Scientist: The target is a DUF5615 family PIN-like protein from Chloroflexota.

Target sequence: MANPRLHLDADVSFRTLQRMSVERGHDVTRTPCEWMPFDASDEQQLLQASARGRCILTCNIGDFMRLVQIYPAHGGIVLARQNDWTLSGLIAAVDNLLTQTTAEEWPGQVRWLNDWREHTRSTSARG

Starting minibinder: SRLEELMKKYKDPLSKQFLKALETLSKVKKLSKEDRKEQEKKIRRAARGSQDDKDDSEIYNAIAEAVGSGKGVSQAELDQYIEKVLKQIKKLQ

Co-folded model of the target and the binder:
Amino acid sequence: MANPRLHLDADVSFRTLQRMSVERGHDVTRTPCEWMPFDASDEQQLLQASARGRCILTCNIGDFMRLVQIYPAHGGIVLARQNDWTLSGLIAAVDNLLTQTTAEEWPGQVRWLNDWREHTRSTSARG
Amino acid sequence: SRLEELMKKYKDPLSKQFLKALETLSKVKKLSKEDRKEQEKKIRRAARGSQDDKDDSEIYNAIAEAVGSGKGVSQAELDQYIEKVLKQIKKLQ
């Protein structure tokens, strides 16, 4: 089983998110990087991340869901709603996602980052 | 131009992103309405990806607003943006 590899779409590509994830031993890249220019299209990001065995985290839900119809054999997509996440929440959920899944789970899959959200006492009355 | 010289000097991906946003602003009056909207969207994406650095995100949002307006900037205004961007680029070095 291989560890999953993640690419951060340009609109979630915080330097701190990538740095904290790499410090925890995860394989995380971001736009822009040496192989992905800052002005790359969503199509270019999906195809190039997929070709490198990476799933992609994005907040651009509509455009990526359209791309899935064209490229169903993509490398995996993690969706997040921009307004649902703080930076600390993103760091924690990405850590959970990368520790709890394998690389083999991701090809062709579309999953929501919310599946790996940490729950705190302040966000839920549930015991 | 001064921007062209800076773009030749700073080649790392993050510096390139900053300098390209300034180039777009410097040429905004030559852009069609459609291209201006697309460029503003791209620069706003850079701002969202920079929220862990308040100065970076504020710079990108200011540039995006100016691009979106389509009014252009004076040379003095552009020079002020260049100095703000250079401060951030030097931190990347």

All structures and effects here come from prediction, not measurement, so real binding may differ.

What happens with Phe18→Lys, in the binder's second helix?

Colleague: It is a poorer predicted binder. Phe18 has no steady contact with the target, yet with lysine the complex cannot be placed reliably. The contacts don't explain this; perhaps the aromatic ring supports the binder's own fold.

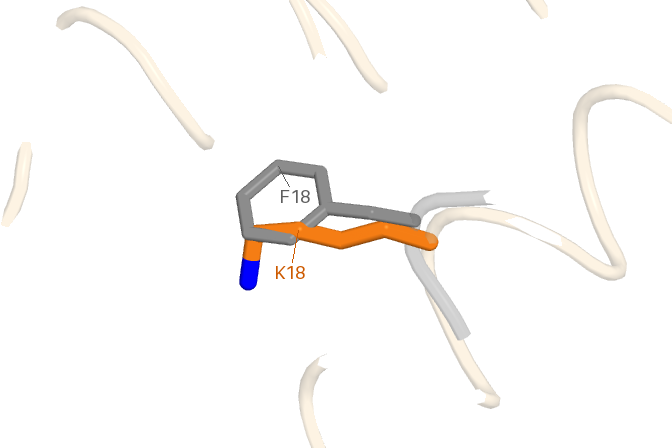
Phe18→Lys, with no target residue near enough to draw; close-ups show the old side chain in gray, the new in orange and target residues in blue. Each close-up shows one of several predicted models, with close polar atoms joined by dashes; the discussion ignores those that don't recur across predictions.

Scientist: And Pro13→Gly, earlier in that helix?

Colleague: That candidate scores far below the starting design. Pro13 rests against Pro32 and Cys33 in a target loop, and glycine leaves no dependable binding arrangement. Removing the ring probably costs both contact surface and backbone stiffness.

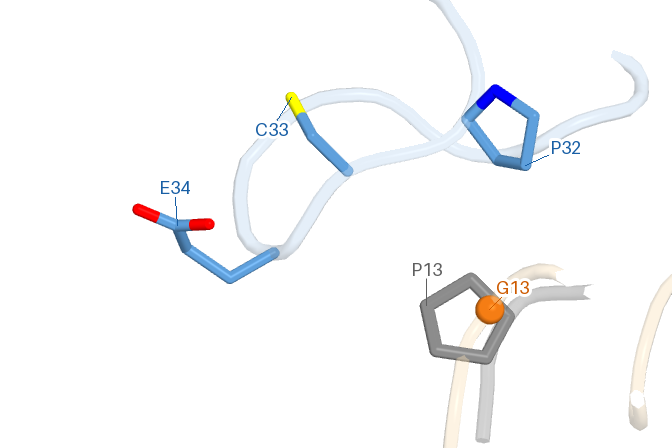
Pro13→Gly beside the target's Pro32, Cys33 and Glu34.

Scientist: What about Asp52→Leu, in the loop after the binder's third helix?

Colleague: It is predicted to bind much more weakly. Asp52 lies against the target's Phe14 and Thr16, and hydrogen-bonds to Thr16 and the backbone of Arg15 and Thr16. Leucine's side chain cannot accept hydrogen bonds, which may be why no clear pose emerges.

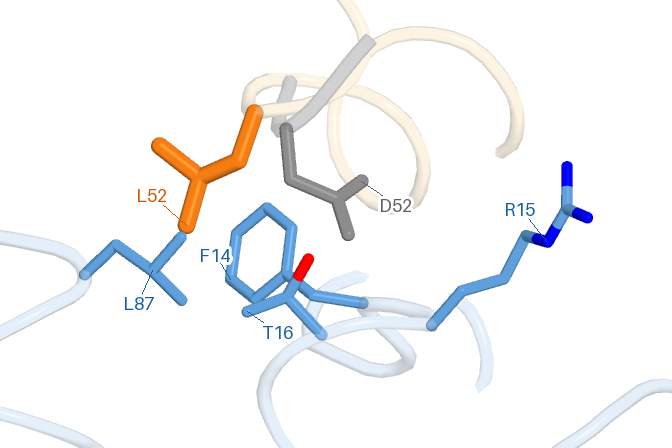
Asp52→Leu laid onto the earlier design's pose, with the target's Phe14, Arg15, Thr16 and Leu87.

Scientist: How does Gln39→Lys fare, in the third helix?

Colleague: It scores about level with the starting design, which remains the working design. Neither side chain keeps in contact with the target, so the added charge seems to matter little.

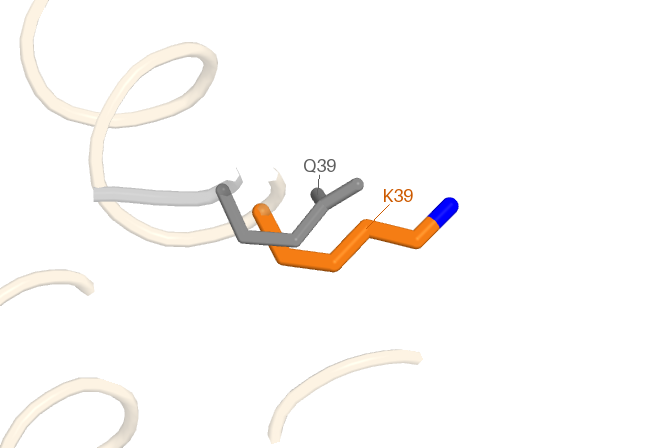
Gln39→Lys, with no target residue close enough to show.

Scientist: What does Leu14→Met do, in the second helix?

Colleague: Predicted binding is essentially unchanged, and leucine stays. Leu14 nestles against the target's Arg15 and Pro32, while methionine retains only Arg15. One nonpolar side chain apparently serves about as well as the other.

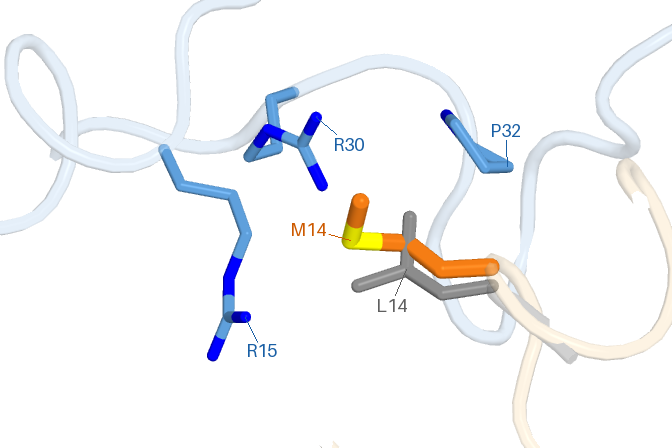
Leu14→Met near the target's Arg15, Arg30 and Pro32.

Scientist: And Leu92→Lys, in the binder's last helix?

Colleague: This one scores below the working design. Leu92 only grazes the target's Arg15, but with lysine the docking becomes uncertain. A positive charge near that arginine could be unfavorable, or the leucine may help hold the binder's helices together.

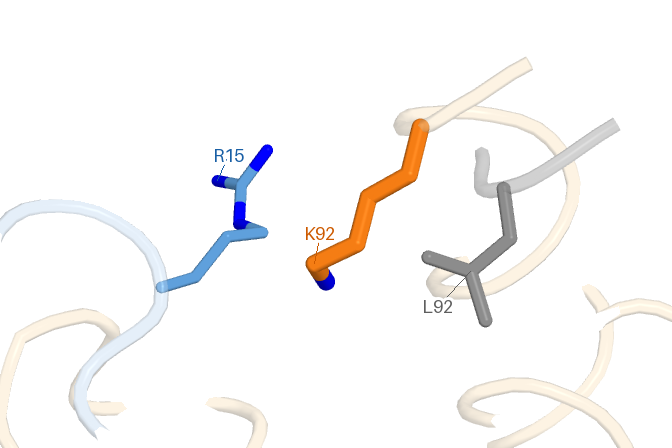
Leu92→Lys with the target's Arg15.

Scientist: What about Leu14→Lys?

Colleague: It makes a much poorer predicted binder. Leucine's contacts with the target's Arg15 and Pro32 give way to no reliable pose at all. The target's Arg30 is also nearby, so lysine likely brings positive charge into an already positive patch.

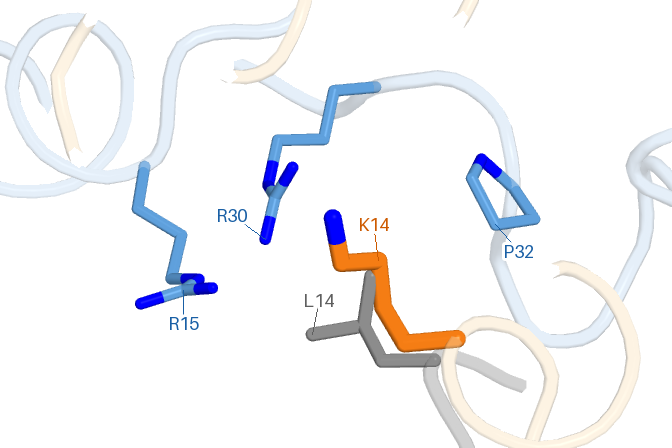
Leu14→Lys alongside the target's Arg15, Arg30 and Pro32.

Scientist: And Leu14→Glu?

Colleague: That is predicted to bind far more tightly, and it becomes the working design. Where leucine offered only packing, glutamate forms salt bridges with the target's Arg15, in a helix, and Arg30, in a strand. Complementary charge appears to outweigh the contacts lost elsewhere: binder Gln17 with target Pro32, and binder Gln51 with target Phe14.

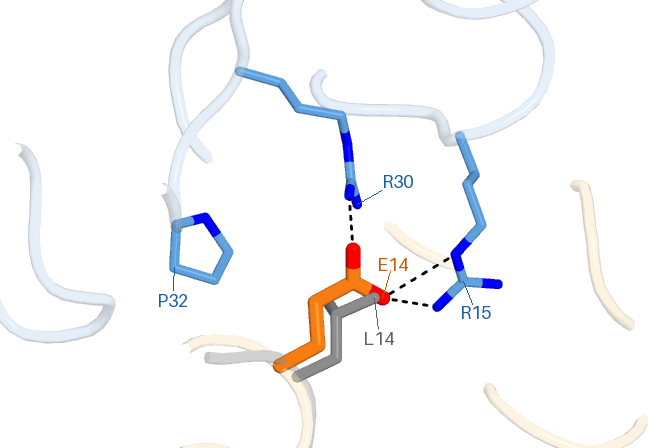
Leu14→Glu alongside the target's Arg15, Arg30 and Pro32.

Scientist: With Glu14 in place, what does Pro13→Ala do?

Colleague: The candidate scores below the working design. Proline now touches the target's Pro32, Cys33 and Glu34; alanine loses Glu34, although binder Gln17 regains Pro32. As with glycine, a smaller and less rigid residue seems to fit this loop less well.

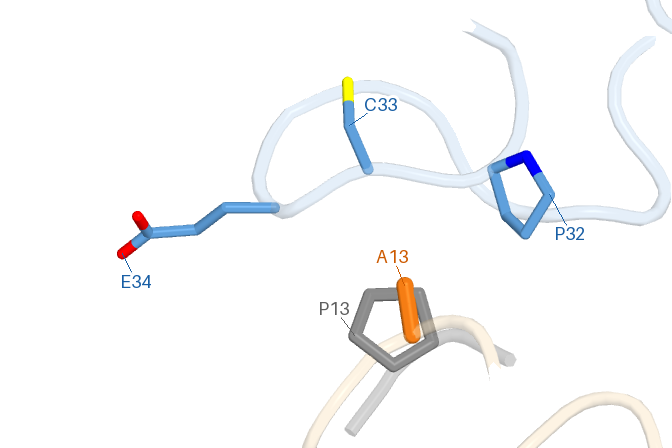
Pro13→Ala beside the target's Pro32, Cys33 and Glu34.

Scientist: How about Lys20→Glu, further along the second helix?

Colleague: Predicted binding is much weaker. Either side chain lies against the target's Phe38, so that contact doesn't explain it. Binder Gln17 picks up target Pro32 and binder Lys42 picks up target Asp39, but binder Arg45 loses its packing against target Ala10 and Asp11. Glutamate may be ill-suited to a region bordered by acidic target residues such as Asp39.

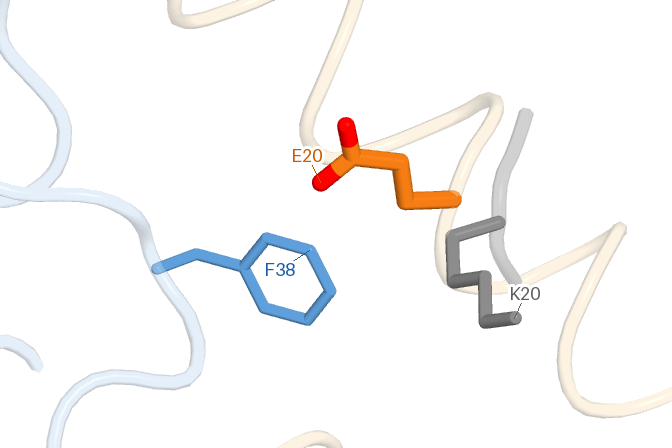
Lys20→Glu next to the target's Phe38.

Scientist: What comes of Ser50→Gly, at the end of the third helix?

Colleague: A poorer predicted binder. Serine's faint contact with the target's Phe14 disappears. Binder Gln17 and Gln51 regain their packing, but binder Arg45 leaves target Ala10, and binder Asp52 loses its hydrogen bond to the backbone of target Arg15. Glycine's flexibility may loosen the stretch that positions Asp52.

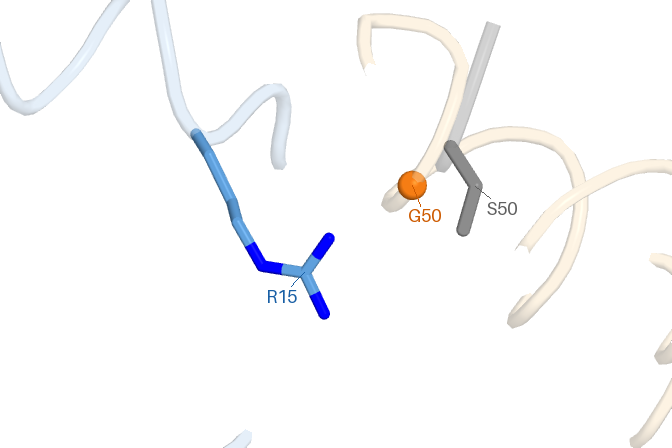
Ser50→Gly with the target's Arg15.

Scientist: And Ile43→Phe, within that helix?

Colleague: It scores above the working design and is carried forward with Glu14. Neither residue has a steady contact with the target, so the effect looks indirect. Binder Lys41 gains a salt bridge to target Asp63, binder Arg45 trades target Ala10 for Asn60, and binder Gln17 returns to target Pro32. The larger ring might adjust how the third helix sits within the binder.

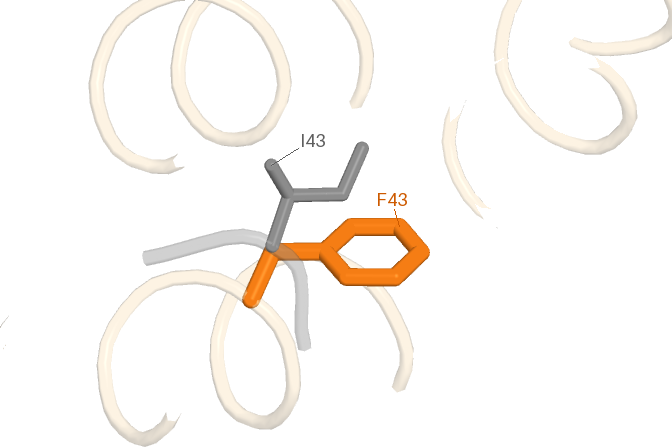
Ile43→Phe, with no target residue within drawing range.

Scientist: What about Asp53→Val, in the loop beside Asp52?

Colleague: That candidate is predicted to bind far more weakly. Asp53 forms a salt bridge with the target's Arg15, whereas valine makes no lasting contact and the binder shifts position. The charge pair probably helps hold this loop in place.

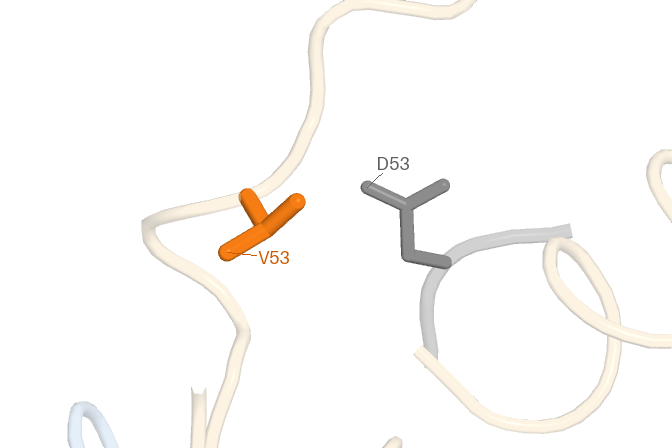
Asp53→Val, with the old binder laid onto the new pose and no target residue near enough to draw.

Scientist: How does Arg45→Pro turn out, in the third helix?

Colleague: It scores far below the working design. Arg45 forms salt bridges with the target's Asp9, Asp11 and Asp42 and lies against Asp11 and Asn60; with proline, no trustworthy pose remains. Proline both removes the charge and tends to break helices, and this candidate cannot separate those effects.

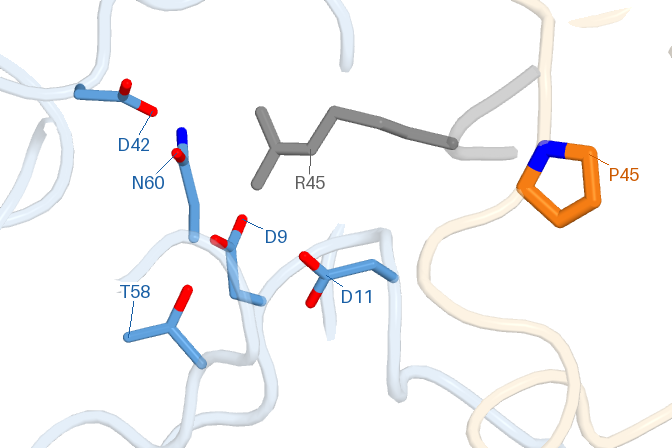
Arg45→Pro laid onto the earlier design's pose, with the target's Asp9, Asp11, Asp42, Thr58 and Asn60.

Scientist: What happens with Glu14→Ser?

Colleague: The result is a much poorer predicted binder. Glutamate pairs with the target's Arg15 and Arg30 and, in the working design, also touches Pro32. Serine manages only a hydrogen bond to Arg15. Binder Leu92 settles against that arginine, but the backbone hydrogen bond between binder Gly49 and target Phe14 is lost. Polarity alone seems a poor substitute for glutamate's reach and charge.

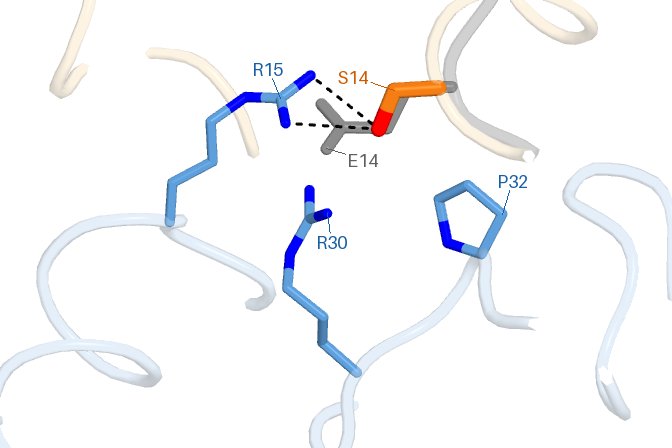
Glu14→Ser near the target's Arg15, Arg30 and Pro32.

Scientist: And Asp53→Lys?

Colleague: It is predicted to bind more weakly. The salt bridge to the target's Arg15 dwindles to a glancing contact, and binder Gly49 again loses its backbone bond to target Phe14. Uncharged valine fares badly here too, so the missing acid is a likelier common cause than repulsion.

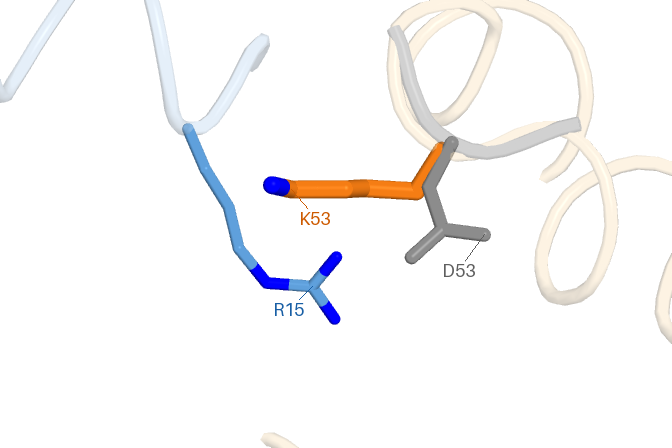
Asp53→Lys with the target's Arg15.

Scientist: What does Gln17→Asn do, in the second helix?

Colleague: It scores well below the working design, a large drop. Both amides rest against the target's Pro32 and Phe38, and the candidate even adds contacts, binder Lys42 with target Asp39 and binder Leu92 with target Arg15. The contacts therefore don't account for it. Asparagine is shorter and less favorable in helices, which may contribute.

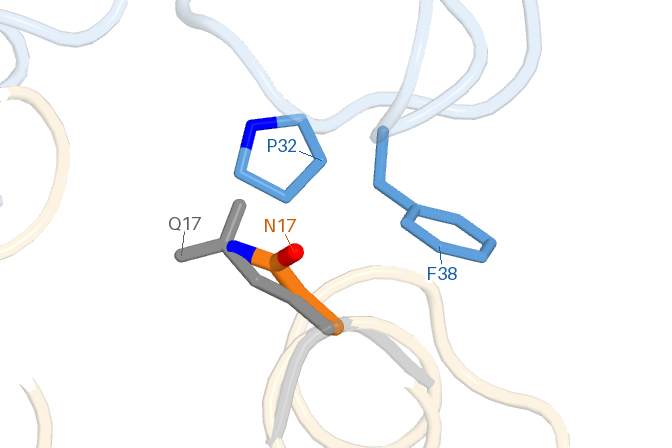
Gln17→Asn beside the target's Pro32 and Phe38.

Scientist: How about Asp52→Arg?

Colleague: Predicted binding is far weaker. Arginine lies against the target's Phe14 and Leu87 but gives up aspartate's hydrogen bonds to Arg15 and Thr16. Binder Lys42 gains target Asp39, while binder Arg48 and Gly49 lose their hydrogen bonds to target Gln82 and Phe14, respectively. Together with the leucine result, this suggests the site needs a small hydrogen-bond acceptor.

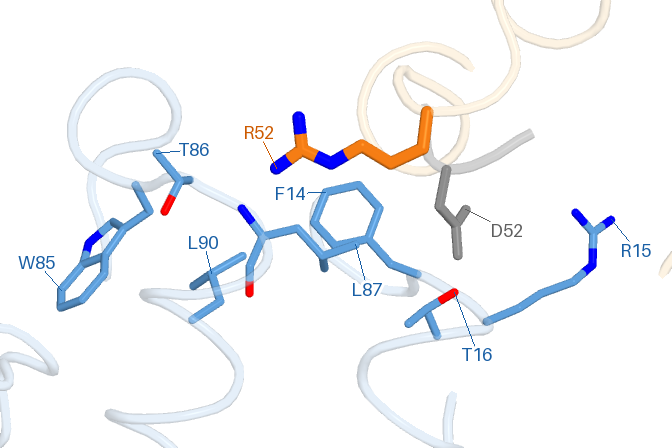
Asp52→Arg among the target's Phe14, Arg15, Thr16, Trp85, Thr86, Leu87 and Leu90.

Scientist: Which design comes out best overall?

Colleague: The one carrying Leu14→Glu/Ile43→Phe. It scores far above the start, and its interface is predicted with confidence.

Final sequence: SRLEELMKKYKDPESKQFLKALETLSKVKKLSKEDRKEQEKKFRRAARGSQDDKDDSEIYNAIAEAVGSGKGVSQAELDQYIEKVLKQIKKLQ

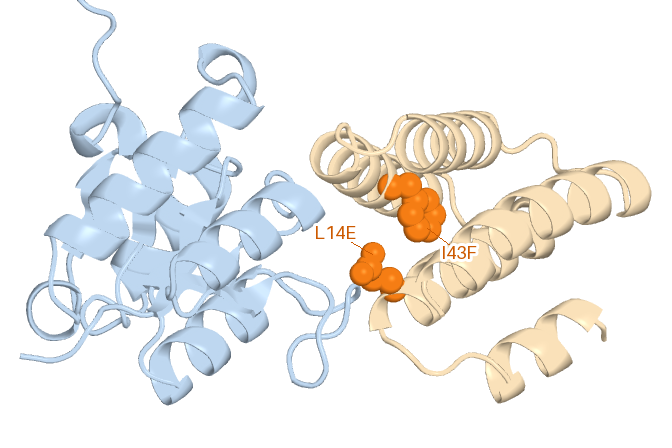
The whole final complex, with the target pale blue, the binder pale orange and the substituted side chains, Glu14 and Phe43, as orange spheres.

Scientist: So what does this target want from a binder?

Colleague: The predictions favor matching charges to its distinct patches. Around the target's Arg15 they favor acids: binder Glu14, which also reaches target Arg30, and binder Asp53, with binder Asp56 adding a salt bridge. Binder Asp52 supplies a compact hydrogen-bond acceptor for the backbone of target Arg15 and Thr16. Opposite the target's acidic patch, the modelled interface uses basic side chains: binder Arg45 for Asp9, Asp11 and Asp42, and binder Lys41 for Asp63. Binder Arg48 and Gly49 add hydrogen bonds, though their positions, like 41 and 56, are untested.

Along the target loop from Pro32 to Phe38, the predictions favor a rigid proline at binder position 13, glutamine at 17 and lysine at 20. Without steady target contact, phenylalanine is still preferred at 18 and 43, possibly to support the binder's shape. They disfavor lysine at 14, 18, 53 or 92, glutamate at 20, replacing the acids at 14, 52 and 53, shortening Gln17, glycine at 13 or 50, and proline at 45.